The target is the addiction module toxin RelE from Nocardia.

Target sequence: MPSVYSGQEELRWVGDALDRLRELPQPVQRGLGYGLHRVQTGQTPLDFKPMPTVGSGAFELRFRDRTGAYRMFYVARFGDVVYVLHTFTKKTQKTAPGDLSVGRDRYRAAEADARKG

Starting antibody Fv, numbered sequentially along each chain: VH: EVQLLESGGGLVQPGGSLRLSCAASGFTFSSFTMSWVRQAPGKGLEWVSSIFSNGFGIYYADSVKGRFTISRDNSKNTLYLQMNSLRAEDTAVYYCARRPLTSGGGSELSWVWGQGTTVTVSS VL: QAVLTQPASLSASPGASASLTCTLRSGISIAIYSVYWYQQKPGSPPQYLLRYYSDSDKQQGSGVPSRFSGSKDASANAGILLISGLQSEDEADYYCMIDLQVKEVFGGGTKLTVL

The predicted pose of the binder on its target:
């Protein structure tokens, strides 16, 4: 699970992104959490993709195992905070329009949050 | 019908221990994150602890860390709170609460609260 | 400073509307959080009302009348519970909650009186 009290960059979970992670199988939670930990410490995640269709500097963490393909949109360009925008299961080769729409809306919310800080 | 029923409250002296239970029925207990939330007399709601459906994601309020232990037994549809080193400020009604799912239907998208069990810590 | 601030009390007339605010402290934007609302009557447990994140991402609790609705005021950094067409049965304590860094953080509650 992501650490809230480490000396690494702070995580902020937008909307229901954390709740969605909590509902995934334990190995998936650990896999996505590890990817987030690498981002928080300035390292490159093992499997990720730029997501300009979500927003400038947005990325997609990727994890897959025998139970499915799992994704997490995040953005880390707003100060010392990593915003986790959306957690979801990828059902097809293309990201569903609904998941992209959620990602875009929450990117704008993260941008607004960063301006307050 | 979806129900949460807390038990195990009572009167205990400072430094004592109690174990609270929350019996769940009417839903798939193993699918939900569960929380304990307490309310001191005449005061507001205060989160105490949460545990993920699989039992491994566990979080505590700073005021109870090291003294309270949350656990669950999915085979018995039961949530637990072991409370040790009790203090007067732990006096409260303790509620069991079921967090909603992010997807699903009907009542699965709603919080559900139990009736509460009263813990009184006094000499 | 409290993380979420609610006014301690609010009064309104039957048939009117009440707007209950839940203000998040500075440095954190309400825009990124789902705001959960609960009603509690004396001697009873809390009951879930609704969740509001945005107009396209919200959820009404089962059996909760549509006269209860959620919103956000970005300039005030606040979640809002609107109760329209106030009825005497709406007299209760109202709590808001957000998930902050894996913690459930409740506001202090507002006692709504309908007179």
């Amino acid at each position: 699970m992501p650490s809230v009290y480490s000396g690494q960059e702070e995580l902020r979970w937008v909307g229901d992104a954390l709740d969605r992670l909590r509902e995934l199988p334990q190995p998936v939670q650990r896999g996505l959490g590890y990817g987030l930990h690498r981002v928080q410490t300035g390292q490159t995640p093992l499997d990720f993709k730029p997501m300009p269709t979500v927003g400038s500097g947005a990325f997609e963490l990727r994890f897959r195992d025998r139970t499915g393909a799992y994704r997490m949109f995040y953005v880390a360009r707003f100060g010392d905070v990593v915003y986790v925008l959306h957690t979801f299961t990828k059902k097809t080769q293309k990201t569903a329009p609904g998941d992209l729409s959620v990602g875009r809306d929450r990117y704008r919310a993260a941008e607004a949050d960063a301006r307050k800080g | 019908e979806v129900q949460l029923l807390e038990s195990g409250g009572g009167l205990v002296q400072p430094g004592g221990s109690l174990r609270l239970s929350c019996a769940a029925s009417g839903f798939t207990f193993s699918s939900f994150t569960m929380s304990w939330v307490r309310q001191a007399p005449g005061k507001g709601l205060e989160w105490v602890s949460s545990i993920f459906s699989n039992g491994f994601g566990i979080y505590y309020a700073d005021s109870v860390k090291g003294r309270f232990t949350i656990s669950r037994d999915n085979s018995k549809n039961t949530l637990y709170l072991q409370m040790n080193s009790l203090r007067a400020e732990d006096t409260a009604v303790y509620y069991c609460a079921r967090r909603p799912l992010t997807s699903g239907g009907g009542s699965e998208l709603s919080w559900v609260w139990g009736q509460g069990t009263t813990v009184t810590v006094s000499s | 400073q409290a993380v979420l601030t609610q006014p301690a009390s609010l009064s309104a007339s039957p048939g009117a509307s009440a707007s209950l605010t839940c203000t998040l402290r500075s440095g954190i934007s309400i825009a990124i959080y789902s705001v959960y609302w609960y009603q509690q009557k004396p001697g009873s447990p809390p009951q879930y009302l609704l969740r509001y994140y945005s107009d396209s991402d919200k959820q009404q609790g089962s059996g909760v009348p549509s006269r209860f609705s959620g919103s956000k005021d970005a300039s005030a950094n606040a979640g809002i519970l609107l109760i329209s067409g106030l009825q005497s049965e709406d007299e209760a304590d109202y709590y808001c909650m957000i998930d902050l860094q894996v913690k459930e953080v409740f506001g202090g509650g507002t006692k709504l009186t309908v007179l």

All structures and effects on binding described here are computed predictions, not measurements.

## Round 1: heavy T102N

Heavy T102N scores far below the starting design, which remains the baseline. The threonine, in CDR-H3, lies against target D16, D19, R20 and E23, and hydrogen-bonds to E23 through both backbone and side chain. The asparagine variant cannot be placed reliably on the target, so there are no new contacts to explain the drop.

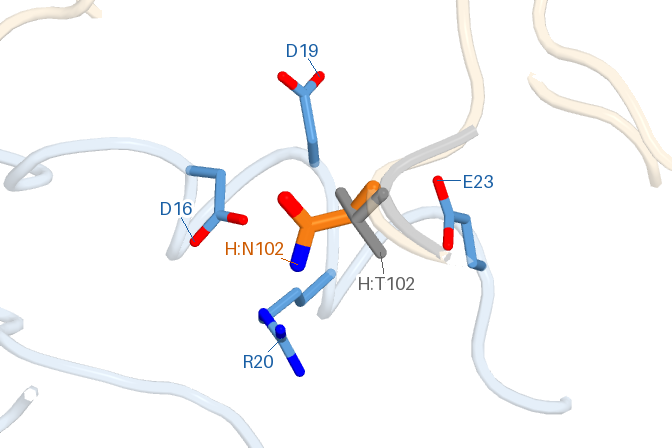
Heavy T102N laid onto the baseline pose, with the old side chain gray, the new one orange and target D16, D19, R20 and E23 blue. Only one of the repeated predictions is pictured each time, with dashes for its possible hydrogen bonds; the discussion ignores those that don't recur across predictions.

## Round 2: light I32V/Q101N

With light I32V/Q101N, computed binding goes up, and the pair is carried forward. In CDR-L1, the smaller valine keeps the backbone hydrogen bond to target G15 and contact with V14 and D113, but loses R12 and A109. In CDR-L3, position 101 trades a hydrogen bond to target E10 for one to the L11 backbone and now rests against W13. Light Y53 also loses contact with target R106. The new contacts at 101 may outweigh the losses, though neither mutation is tested alone.

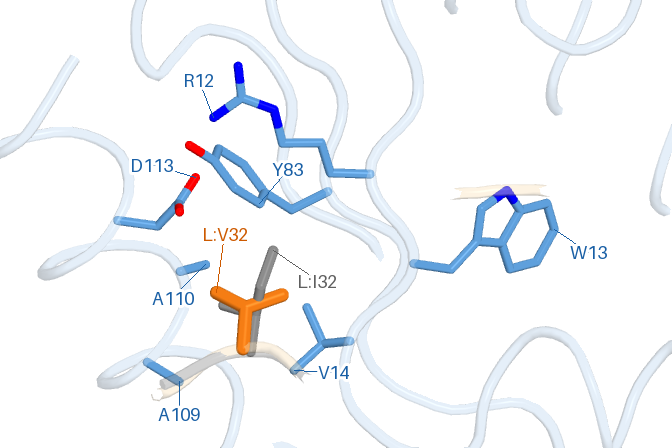
Light I32V with target R12, V14, A109 and D113 among its neighbors.

## Round 3: light I28L/V32I

Light I28L/V32I outperforms the baseline in silico and replaces it. Restoring isoleucine at 32 recovers contact with target R12 and A109, while leucine at 28, also in CDR-L1, only grazes target R12, D113 and K116, as before. Fuller packing at 32 is a plausible reason, but the two effects are not separated.

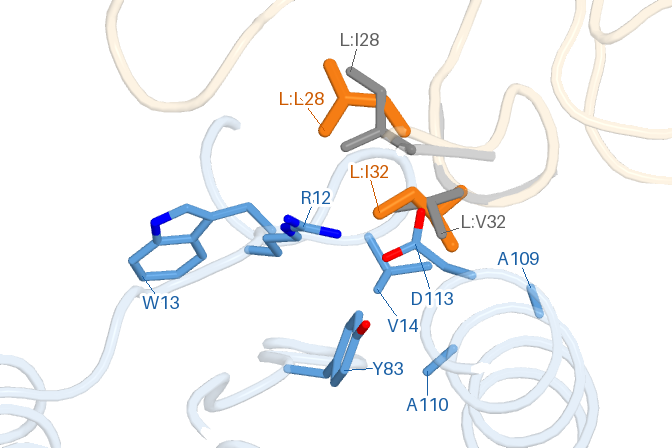
Light I28L/V32I near target R12, V14, A109 and D113.

## Round 4: heavy N54H/R99Y

Heavy N54H/R99Y is predicted to be very harmful and is dropped. Tyrosine at CDR-H3 position 99 still meets target D19 and R22, but a neutral hydrogen bond replaces the salt bridge to D19. In CDR-H2, position 54 goes from skimming target Q26 and Q29 to leaning on P25. The lost charge pair is a likely cost, and the histidine may add to it.

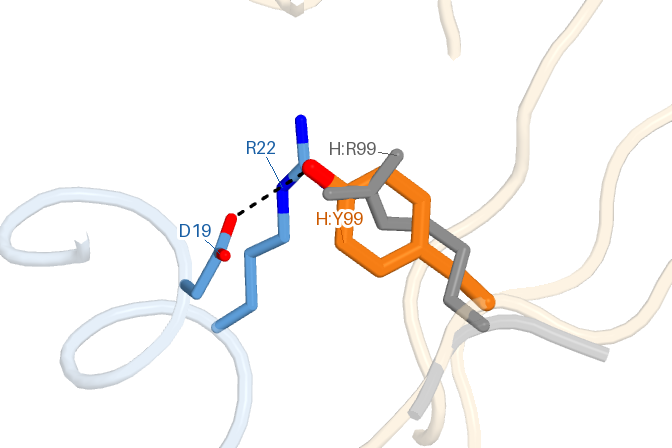
Heavy R99Y beside target D19 and R22.

## Round 5: light S34Q

Light S34Q scores above the baseline and is kept. The short CDR-L1 serine hardly reaches target G15, whereas glutamine lies along G15 and D16 and hydrogen-bonds to D19. Its extra length appears to bring an amide donor within range of this acidic patch.

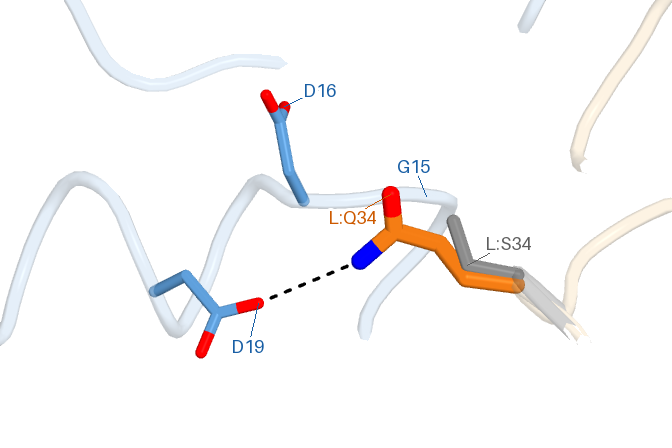
Light S34Q with target G15, D16 and D19.

## Round 6: heavy F52W

Heavy F52W is predicted to be helpful and joins the baseline. Phenylalanine in CDR-H2 contacts target R22, and the larger tryptophan reaches both R22 and Q29. Nearby, heavy N54 gains a hydrogen bond to target Q29, and heavy F56 gains contact with target R30. The broader ring probably helps seat the loop against these long side chains.

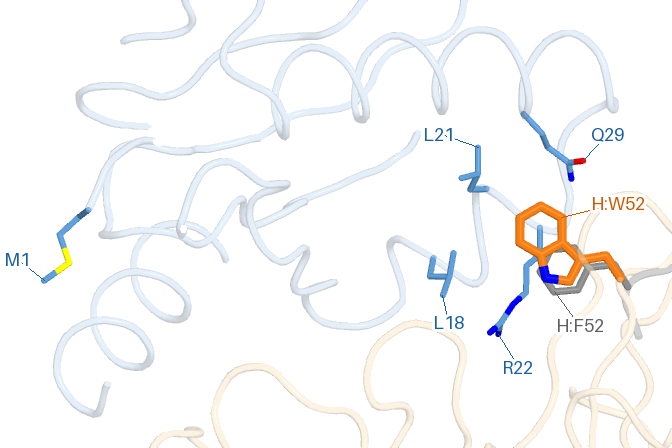
Heavy F52W among target M1, L18, L21, R22 and Q29.

## Round 7: heavy T102A/S103L

Heavy T102A/S103L leaves computed binding about level, so the baseline stands. Alanine keeps contact with target D16 and D19 and the backbone hydrogen bond to E23, but gives up the side-chain bond and the packing against R20 and E23. Leucine at 103 now covers those two residues and adds its own backbone bond to E23, which may compensate.

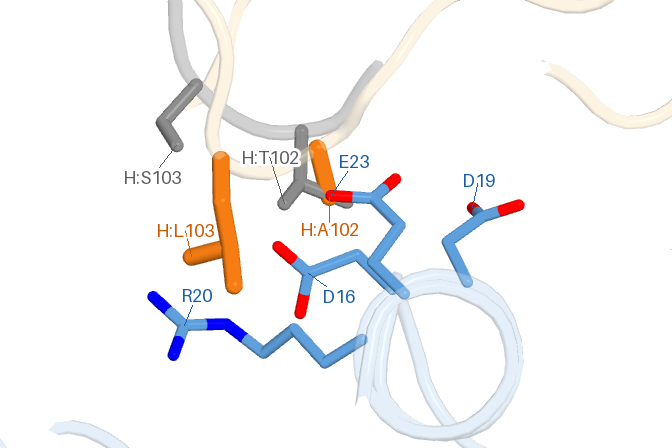
Heavy T102A/S103L facing target D16, D19, R20 and E23.

## Round 8: light S29T/A31S

Light S29T/A31S is predicted to be harmless but brings no gain and is not kept. Threonine in CDR-L1 retains the backbone hydrogen bond to target D113 and adds a side-chain one, while losing K116. Position 31 stays at the fringe of target A109, and heavy F56 picks up target M1. These small changes may cancel.

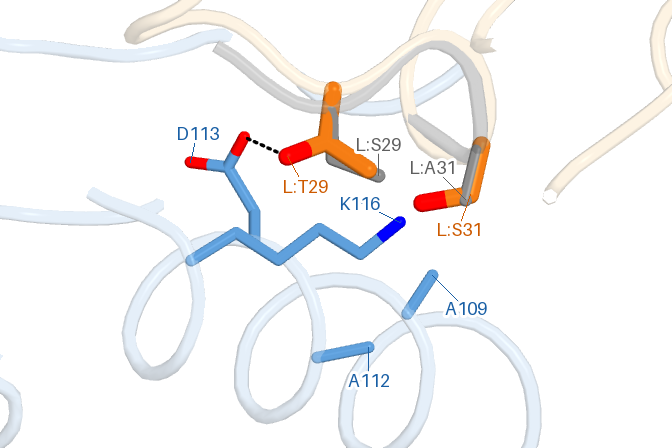
Light S29T/A31S with target A109, A112, D113 and K116.

## Round 9: heavy T102Y/light N101D

Heavy T102Y/light N101D underperforms in silico and is set aside. Tyrosine loses threonine's side-chain hydrogen bond to target E23 and its packing against R20 and E23, although heavy S103 now bonds to that glutamate. Light 101 switches from resting on target W13 to hydrogen-bonding with it, and heavy R99 loses its packing against target R22. Either the bulky ring or the new charge could be responsible.

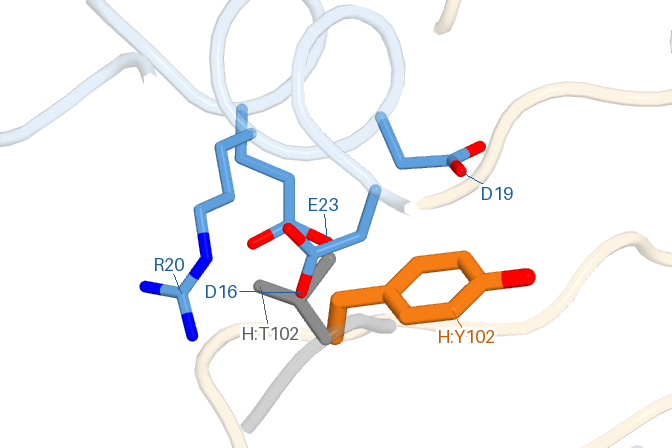
Heavy T102Y beside target D16, D19, R20 and E23.

## Round 10: heavy T102R/light Q34T

Heavy T102R/light Q34T scores about the same as the baseline, which is retained. Arginine forms a salt bridge with target D16, and heavy S103 again supplies hydrogen bonds to target E23 as position 102 loses its side-chain bond. Threonine at light 34 only brushes target G15 and no longer bonds to D19. The new charge pair may offset that loss.

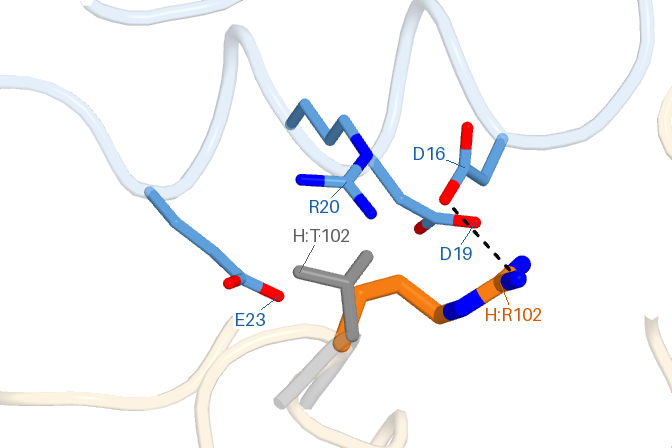
Heavy T102R with target D16, D19, R20 and E23.

## Round 11: heavy R99L/light Q34N

For heavy R99L/light Q34N, computed binding goes down, and neither mutation is kept. Both positions let go of target D19: leucine cannot form the salt bridge, and the shorter amide bonds to the G15 backbone instead. Contacts gained elsewhere, including a salt bridge from light D99 to target R22, apparently do not make up the difference.

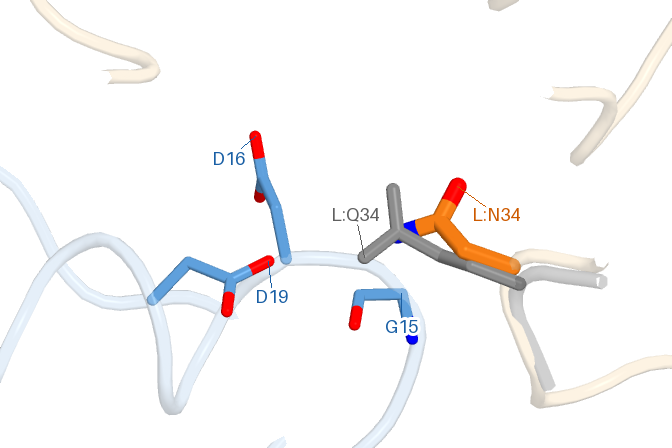
Light Q34N near target G15, D16 and D19.

## Round 12: light Y33S

Light Y33S is predicted to be neutral, leaving the baseline unchanged. The CDR-L1 tyrosine has only a glancing contact with target R12, and serine makes no lasting contact. The ring seems to contribute little to the interface.

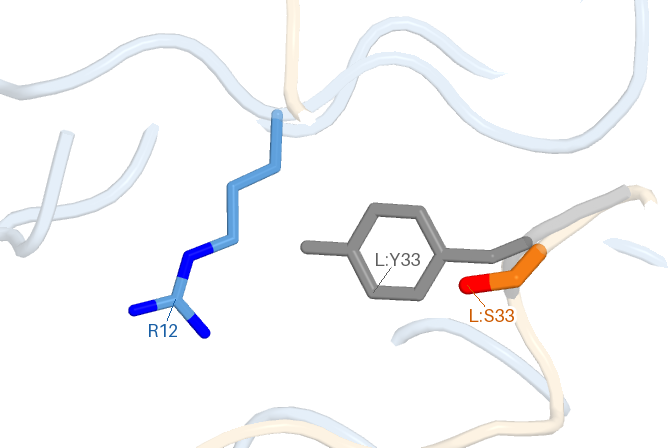
Light Y33S and target R12.

## Round 13: heavy N54T

Heavy N54T scores level with the baseline and is not adopted. Threonine preserves the hydrogen bond to target Q29 and adds contact with Q26, while heavy W52 gains target L18 and L21. Either small polar residue seems adequate, and the added contacts bring no clear predicted benefit.

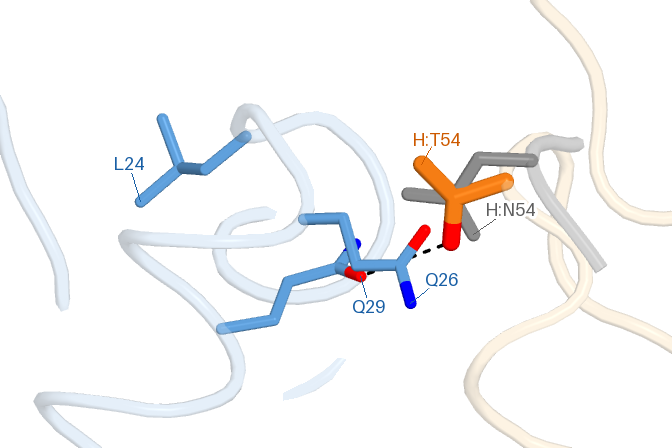
Heavy N54T with target L24, Q26 and Q29.

## Round 14: heavy R99S/light A31M

Heavy R99S/light A31M scores below the baseline and is discarded. Serine loses arginine's contacts with target D19 and R22, while methionine remains as marginal to target A109 as alanine was. Light D99 again pairs with target R22. The missing salt bridge to target D19 is the likelier cause, though it is not isolated.

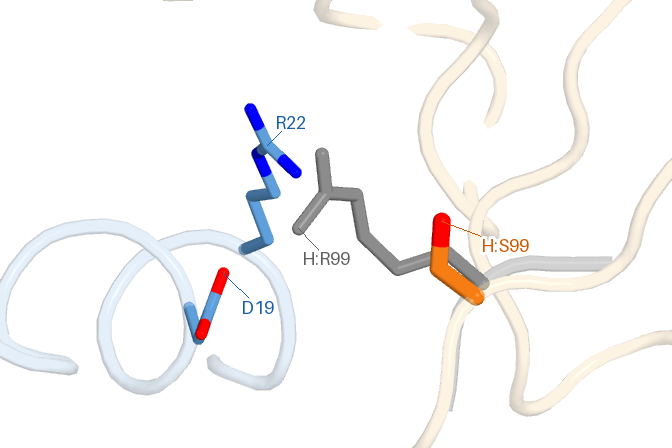
Heavy R99S with target D19 and R22.

## Round 15: heavy W52A/light I32N

Heavy W52A/light I32N sends computed binding sharply down and is dropped. Alanine loses the ring's contacts with target R22 and Q29. Asparagine keeps the backbone bond to target G15 but loses R12 and A109, and puts a polar group beside V14. The binder shifts, with heavy N54 and F56 both releasing target Q29 and heavy F56 also leaving target R30. Weakening both packing sites together may explain the size of the fall.

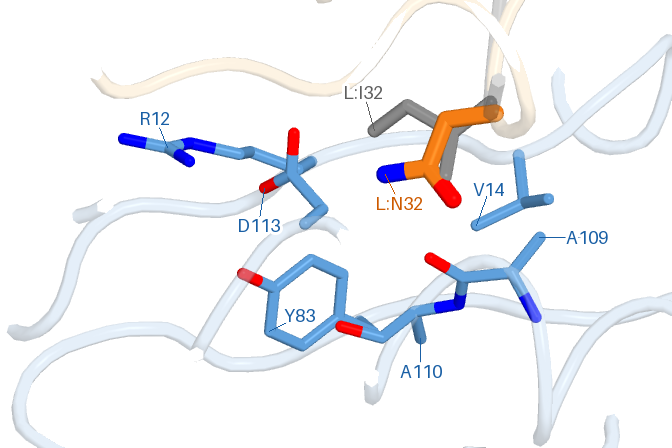
Light I32N amid target R12, V14, Y83, A109, A110 and D113.

## Round 16: heavy T33V/light D57S

Heavy T33V/light D57S roughly matches the baseline in silico and is not carried forward. Valine in CDR-H1 settles against target R22, which threonine only skimmed. Serine in CDR-L2 gives up the salt bridge to target R106, and heavy R99 and light Q34 lose some packing. Either that bridge matters little or the valine compensates.

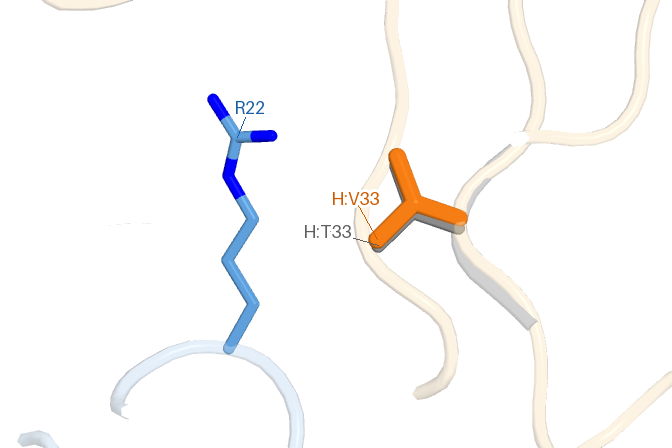
Heavy T33V beside target R22.

## Round 17: heavy R99K/light G27A

Heavy R99K/light G27A is predicted to be harmful, and the baseline holds. Lysine keeps the salt bridge to target D19 and the contact with R22, while light 27 stays at the edge of the interface near target K116. The contacts do not explain the result. Arginine's geometry or glycine's backbone freedom in CDR-L1 could matter.

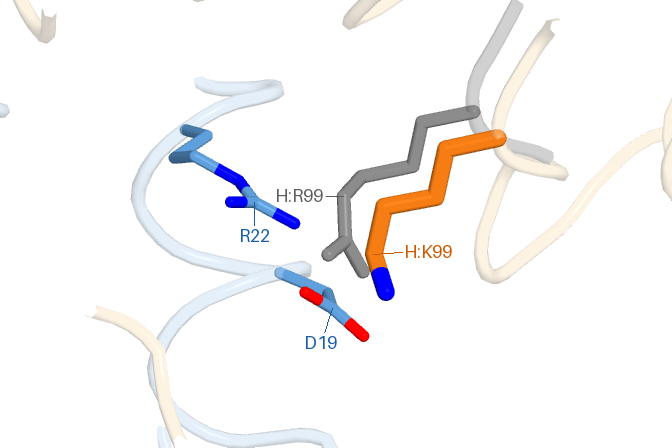
Heavy R99K near target D19 and R22.

## Final design and target preferences

The best design is the round 6 baseline, carrying heavy F52W and light I28L/S34Q/Q101N. It scores far above the start, and its interface is predicted with confidence.

Final sequence: VH: EVQLLESGGGLVQPGGSLRLSCAASGFTFSSFTMSWVRQAPGKGLEWVSSIWSNGFGIYYADSVKGRFTISRDNSKNTLYLQMNSLRAEDTAVYYCARRPLTSGGGSELSWVWGQGTTVTVSS VL: QAVLTQPASLSASPGASASLTCTLRSGLSIAIYQVYWYQQKPGSPPQYLLRYYSDSDKQQGSGVPSRFSGSKDASANAGILLISGLQSEDEADYYCMIDLNVKEVFGGGTKLTVL

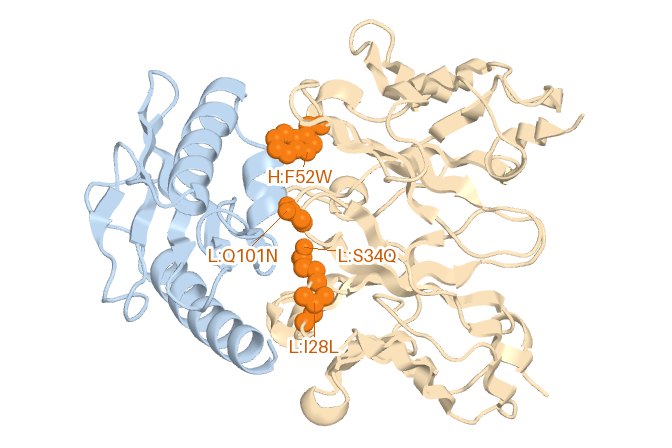
The final complex, with the target pale blue, the binder pale orange and side chains that differ from the start as orange spheres.

The predictions favor a binder that engages target D19 from both chains, with arginine at heavy 99 and glutamine at light 34. On one side, they favor a large aromatic at heavy 52 against target R22 and Q29, supported by a small hydrogen-bonding residue at heavy 54. On the other, the best design places a hydrophobic isoleucine at light 32 against target V14 and A109, and a neutral asparagine at light 101 against target W13. Only the gains at light 34 and heavy 52 are isolated by single mutations.

At heavy 102, threonine suits the target's D16 to E23 stretch. Alanine and arginine are tolerated in the pairs tried, but tyrosine appears in a lower-scoring pair and asparagine alone is predicted to be very harmful. Light 29, 33 and 57 look more permissive. The predictions argue against trimming heavy 52 while making light 32 polar, and against replacing heavy R99: every variant that does so scores lower, even with lysine, although each also carries a second mutation.